Scientist: The surface this nanobody covers is a stretch of strands and nearby loops on a YolD-like family protein, mixing charged and hydrophobic side chains.

The target is: MMDHQLDLSKVRDRGNKKWVAMMLPEHLKLIRSYSEEQTKVPRPILNEWDLEAIEETINIANKRKCDVTIKMWRDGEFILRGGIIQNVDLKNRTIEVDDPFGLHNYNLDLIVDVTVLE

The starting nanobody, our first template, is: QVKLEESGGGSVQAGGSLRLSCAASGHISKIFDYGWFRQVPGKEREGVARIETIDGDTWYADSVRDRFTISQDNAKNTVYLQMNSLKLEDTAIYYCTLFVEAPDRPGVVRWVWGQGTQVTVSS

Predicted starting complex, target first:
Amino acid sequence: MMDHQLDLSKVRDRGNKKWVAMMLPEHLKLIRSYSEEQTKVPRPILNEWDLEAIEETINIANKRKCDVTIKMWRDGEFILRGGIIQNVDLKNRTIEVDDPFGLHNYNLDLIVDVTVLE
Amino acid sequence: QVKLEESGGGSVQAGGSLRLSCAASGHISKIFDYGWFRQVPGKEREGVARIETIDGDTWYADSVRDRFTISQDNAKNTVYLQMNSLKLEDTAIYYCTLFVEAPDRPGVVRWVWGQGTQVTVSS
């Protein structure tokens, strides 16, 4: 739970922060349109800053070709995926990721967090 | 540490069937995928089948589609590979793998690999 004091400037550090209270992404808009009765796990809330940080992390990881873990919210569940980002298609809003089983496309709108692995 | 125990390999005549099992034990965090690979000595390792644990979605290599079936028992952290209509070219060492959250770094996943089990198909 975020401290209810809620002055983000006081809790914000150098380095990226994934506040527990910031687990609810705007990407849940597609799921919200089907009513709250279908929600199994609370929807994460992501503000514009969170979305921009995710996109910047994706761009950096794509340039560096480093391994990433991608956290998505789908149908009331969090799902982790991983691999090396090969391409970012902003027109179709997908990312292409390579893992041991080949190339996979993930919907950028479902991504709630990206962690770069060294 | 996650520990993988593969079983069910062996020798079978062409046209026969085998069922591979792979059970995970130890410090098991959430498993997101199970998979099977195989390797013929002197050749590159190839993916055979994968299943997502949450949705049950499956993937199969073209060479085994309609003959092999991957399935899971999430209560036992176990994946299965039912291999039917086996062919000579299916002879290989079969490896199971898991896509699992690292217990010491939440939010990070990695592939964990078994030691392999031999499958030999003879005419």
């Amino acid at each position: 739970m975020m401290d209810h004091q809620l002055d983000l400037s006081k809790v914000r550090d150098r380095g990226n922060k994934k506040w527990v209270a910031m687990m609810l992404p705007e990407h849940l808009k597609l799921i919200r349109s089907y009513s709250e009765e279908q929600t199994k796990v609370p929807r994460p809330i992501l503000n514009e800053w969170d979305l921009e940080a995710i996109e910047e992390t994706i761009n950096i990881a794509n340039k560096r070709k480093c391994d990433v873990t991608i956290k998505m919210w789908r149908d009331g569940e969090f799902i982790l995926r991983g691999g090396i980002i090969q391409n970012v298609d902003l027109k179709n809003r997908t990312i292409e990721v390579d893992d041991p089983f080949g190339l996979h496309n993930y919907n950028l709108d479902l991504i709630v967090d990206v962690t770069v692995l060294e | 540490q996650v520990k993988l125990e593969e079983s069910g390999g062996g020798s079978v005549q062409a046209g026969g069937s085998l069922r591979l099992s792979c059970a995970a034990s130890g410090h098991i965090s959430k498993i997101f995928d199970y998979g099977w690979f195989r390797q013929v000595p002197g050749k590159e390792r190839e993916g055979v089948a994968r299943i997502e644990t949450i949705d049950g979605d499956t993937w199969y290599a073209d060479s085994v589609r309609d003959r092999f079936t991957i399935s899971q028992d999430n209560a036992k952290n176990t994946v299965y590979l039912q291999m039917n209509s086996l062919k000579l070219e299916d002879t290989a060492i079969y490896y199971c793998t898991l896509f699992v959250e690292a217990p010491d770094r939440p939010g990070v996943v990695r592939w964990v690999w078994g030691q392999g089990t031999q499958v030999t198909v003879s005419s």

Numbering is sequential along each chain, with no antibody scheme. How should I read the trials?

Colleague: All structures and binding effects here are computed predictions rather than measurements. Each edit is made on the template, the best design so far, and compared with it.

Scientist: Does Gly35 to Phe, in CDR1, give a stronger binder than the template?

Colleague: No, it is predicted to be weaker. Gly35 just grazes target Phe101, and the variant has no reliable pose. A ring may not fit there.

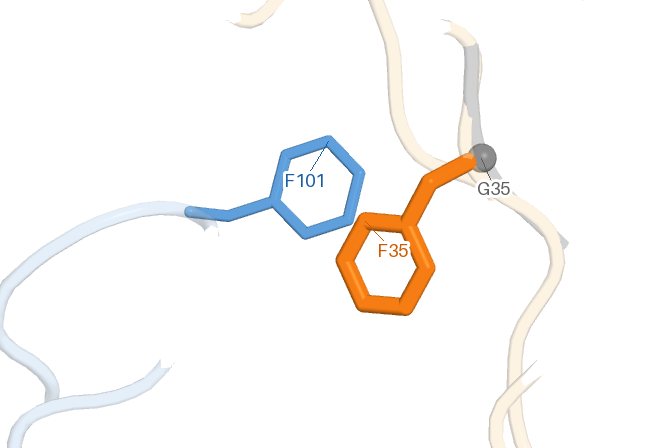
Gly35 to Phe, overlaid on the template's pose, with the old residue gray, the new orange and target Phe101 blue. Only one of the repeated predictions is pictured each time, with dashes for its possible hydrogen bonds; a bond that most other predictions lack is treated as absent in the text.

Scientist: True or false: Gly35 to Arg weakens binding.

Colleague: True, predicted binding is far weaker. Again the variant cannot be placed with confidence, which suggests little room beside target Phe101. Gly35 stays.

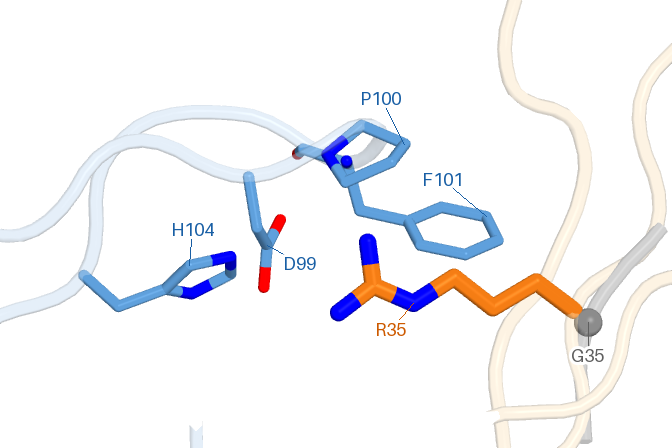
Gly35 to Arg, overlaid on the template's pose, near target Asp99, Pro100, Phe101 and His104.

Scientist: I need a binder at least as good as the template. Does Asp55 to Leu, in CDR2, clear that bar?

Colleague: Yes, it is predicted to match it. Leucine rests against target Arg74 where aspartate forms a salt bridge. Binder Glu52 also loses its bridge to that arginine, and binder Glu101 leaves target Leu80, but binder Asp57 now pairs with Arg74, perhaps compensating. The template stays.

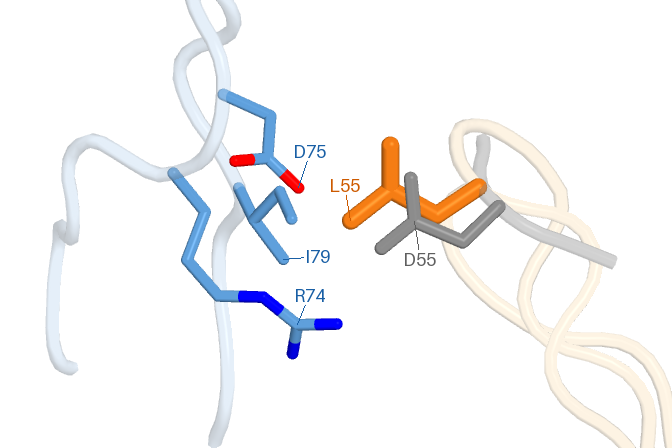
Asp55 to Leu, near target Arg74, Asp75 and Ile79.

Scientist: Is the Ile54 to Ser variant, also in CDR2, a stronger binder?

Colleague: Yes, it is modelled as stronger and becomes the template. Isoleucine lies against target Ile79, while serine only brushes target Arg74, Glu77 and Ile79. The contacts don't explain the gain, though a small residue may suit these charged surroundings better than a bulky hydrophobic one.

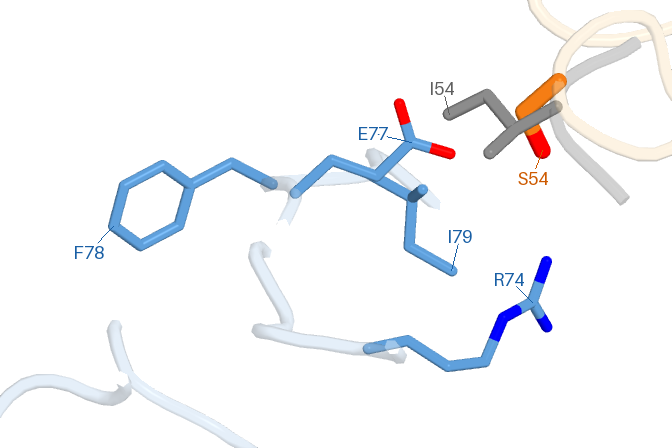
Ile54 to Ser, near target Arg74, Glu77 and Ile79.

Scientist: True or false: Ser54 to Gly weakens binding.

Colleague: False; predicted binding barely shifts. Glycine keeps only a faint touch on target Glu77, and binder Glu52 loses its salt bridge with target Arg81. The hydroxyl seems dispensable, but Ser54 stays.

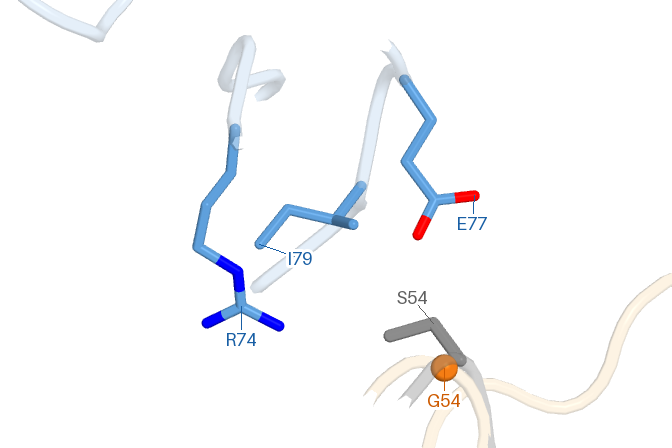
Ser54 to Gly, near target Arg74, Glu77 and Ile79.

Scientist: Is Phe99 to Glu, in CDR3, at least as good as the template?

Colleague: Yes, it is predicted to surpass it, and is carried forward. Phenylalanine sits against target Arg81 and Gly82. Glutamate keeps the Arg81 contact and hydrogen-bonds to the Gly82 backbone, while binder Val109 also reaches Arg81. An acceptor for that backbone, with negative charge near the arginine, plausibly helps.

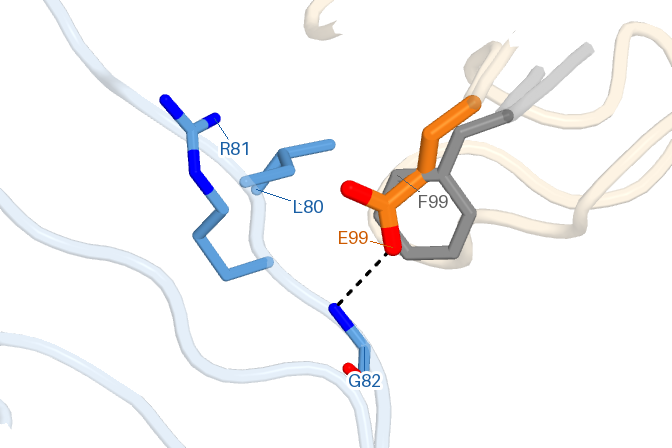
Phe99 to Glu, near target Leu80, Arg81 and Gly82.

Scientist: Does Val108 to Pro, in CDR3, bind more strongly?

Colleague: No, far more weakly in the prediction. Valine contacts target Leu117, whereas the proline variant has no dependable pose. Proline restricts the backbone and removes an amide hydrogen, which may distort the loop.

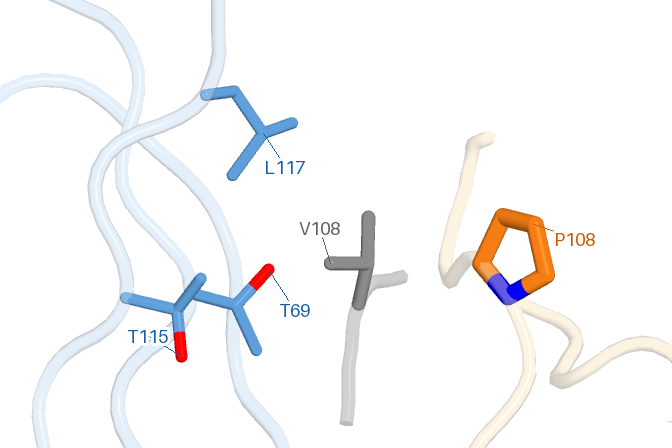
Val108 to Pro, overlaid on the template's pose, near target Thr69, Thr115 and Leu117.

Scientist: True or false: Arg50 to Lys, in CDR2, makes a weaker binder.

Colleague: False; computed binding hardly changes. Arginine forms a salt bridge with target Asp99, hydrogen-bonds to target His104 and leans on target Phe101, but sits near the positive target Arg81. Lysine keeps only the Phe101 contact, so reduced repulsion may offset the lost bonds. Arg50 stays.

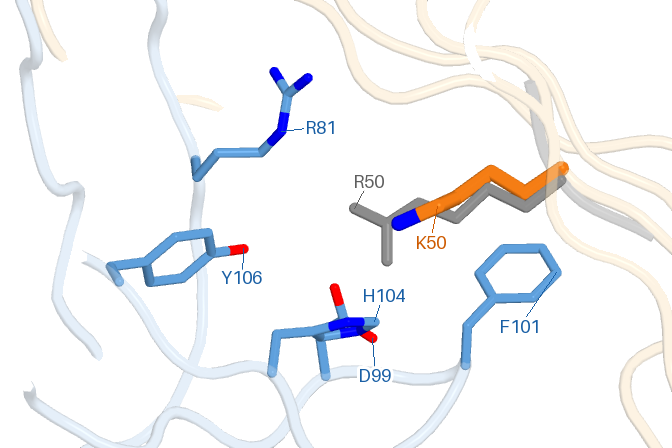
Arg50 to Lys, near target Arg81, Asp99, Phe101 and His104.

Scientist: Does Phe32 to Asp, in CDR1, at least match the template?

Colleague: No, it is predicted to fall far short. The ring covers target Ile79 and Leu80, while aspartate scarcely reaches target Leu80 and Arg81. Binder Lys30 also loses its salt bridge with target Glu77. A short, charged group probably serves this hydrophobic patch poorly.

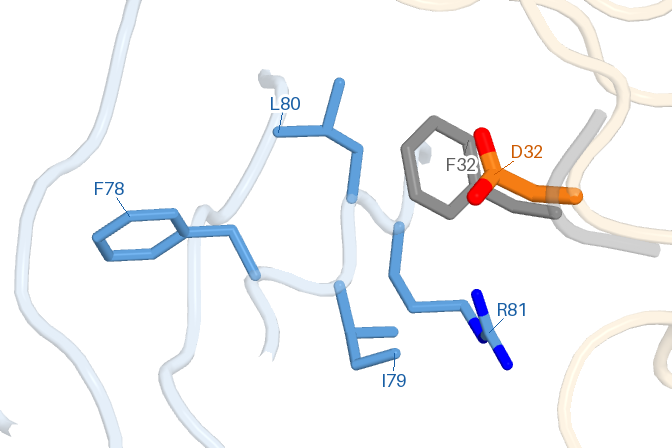
Phe32 to Asp, near target Ile79, Leu80 and Arg81.

Scientist: Is Phe32 to Leu stronger than the template?

Colleague: No, it is modelled as far weaker. Leucine loses target Ile79 and only skims Leu80. Salt bridges from binder Lys30, Asp33 and Glu52 to target Glu77, Arg81 and Arg74, respectively, disappear. Hydrophobicity alone seems insufficient, and the ring's size and shape probably matter.

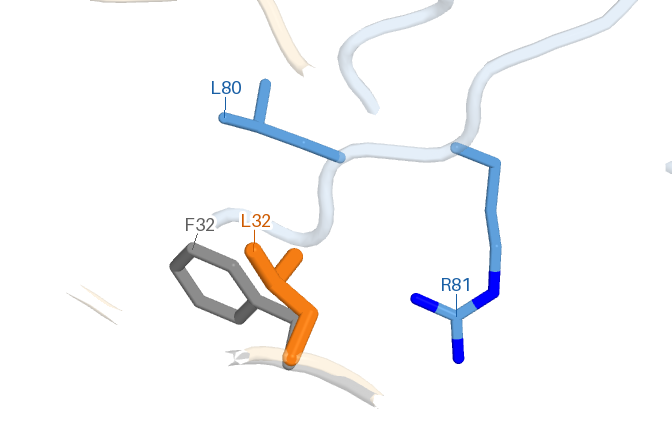
Phe32 to Leu, with the template overlaid on the new pose, near target Leu80 and Arg81.

Scientist: True or false: Val109 to Ile, in CDR3, weakens binding.

Colleague: True, and the predicted loss is large. Isoleucine keeps valine's backbone hydrogen bond to target Thr69 and its packing against target Thr69, Leu80 and Arg81, and adds Gly82. Binder Trp111 gains contact with target Asp99, but binder Asp33 loses its bridge to Arg81. The extra methyl may disturb that arginine's surroundings, though the contacts hardly explain so large a drop.

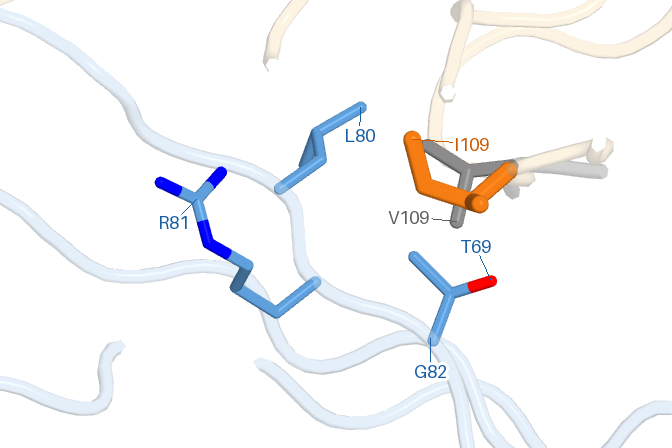
Val109 to Ile, near target Thr69, Leu80, Arg81 and Gly82.

Scientist: Does Arg50 to Tyr meet the template's standard?

Colleague: No, its predicted binding falls far below it. Tyrosine keeps target Phe101, loses the bonds to target Asp99 and His104, and the nanobody shifts position. Lysine gives up those bonds without harm, so the rigid ring or missing positive charge is the likelier cause.

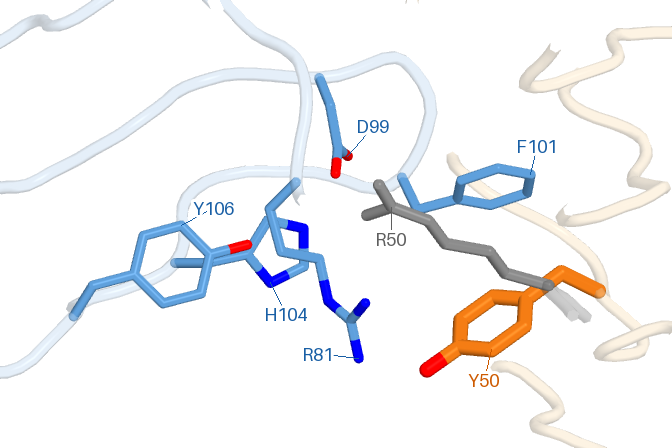
Arg50 to Tyr, near target Arg81, Asp99, Phe101 and His104.

Scientist: Does Asp55 to Gln make a stronger binder?

Colleague: No, it is predicted to be equivalent. A hydrogen bond to target Asp75 replaces the salt bridge with target Arg74. As with leucine, the charge appears optional. Asp55 stays.

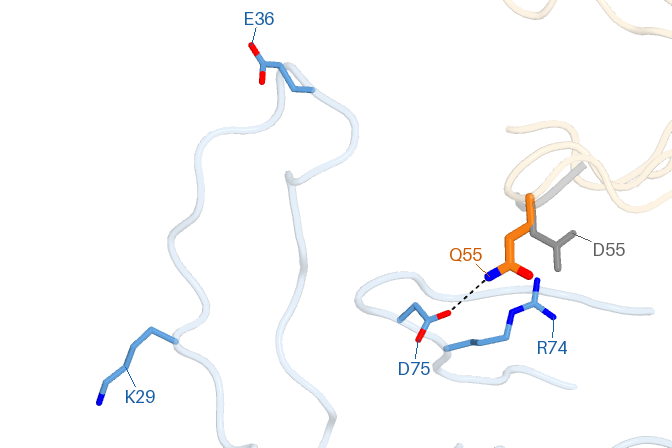
Asp55 to Gln, near target Arg74 and Asp75.

Scientist: True or false: Val108 to Phe weakens binding.

Colleague: True, computed binding weakens. The ring adds target Thr115 to valine's Leu117 contact, but binder framework Trp113 loses target Pro100. Fitting the ring may cost packing elsewhere.

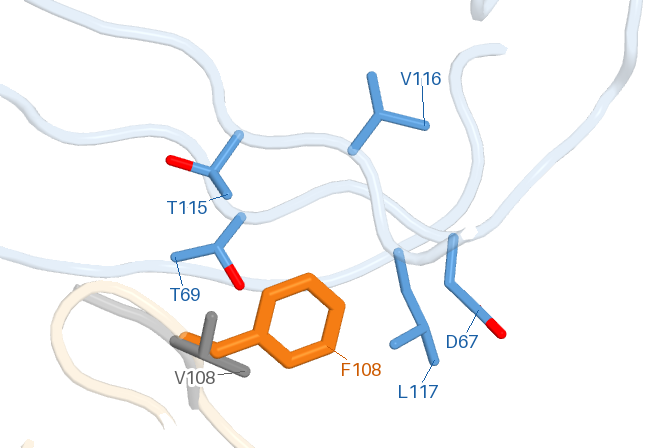
Val108 to Phe, near target Thr69, Thr115 and Leu117.

Scientist: Does Val108 to Gln clear the bar set by the template?

Colleague: Yes, it is predicted to surpass it, and becomes the template. Like phenylalanine, glutamine reaches target Thr115 as well as Leu117, but it sacrifices no other contact. Its flexible, polar side chain may be easier to accommodate.

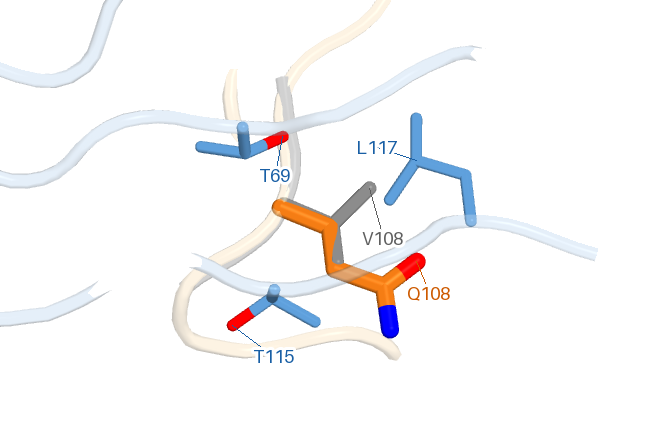
Val108 to Gln, near target Thr69, Thr115 and Leu117.

Scientist: Which design is best overall?

Colleague: The one combining Ile54 to Ser, Phe99 to Glu and Val108 to Gln. It is predicted to bind far better than the start, with a confidently modelled interface in which binder Ser54 hydrogen-bonds to target Arg74.

Its sequence is: QVKLEESGGGSVQAGGSLRLSCAASGHISKIFDYGWFRQVPGKEREGVARIETSDGDTWYADSVRDRFTISQDNAKNTVYLQMNSLKLEDTAIYYCTLEVEAPDRPGQVRWVWGQGTQVTVSS

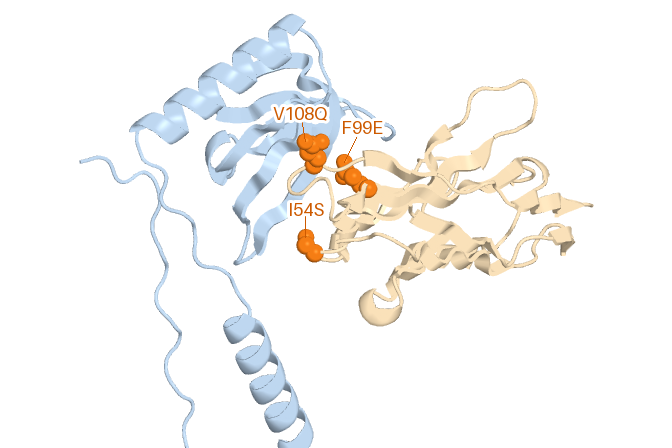
The final complex, with the target pale blue, the binder pale orange and the changed side chains as orange spheres.

Scientist: What does this target want from a binder?

Colleague: The predictions favor hydrophobic packing alongside polar partners for its charges. Binder Phe32 covers target Ile79 and Leu80, and binder Val109 fits against target Thr69, Leu80 and Arg81. Binder Phe37, Trp59, Trp111 and Trp113, all unedited, surround target Pro100 and Phe101. Binder Asp33, Glu52 and Glu99 gather around target Arg81, with Glu99 also bonding to the target backbone.

On the binder, the predictions favor a flexible positive residue at 50, a small one at 54 and glutamine at 108, while 55 is tolerant. They argue against bulk at 35, tyrosine at 50, proline or phenylalanine at 108, aspartate or leucine at 32, and even one extra methyl at 109.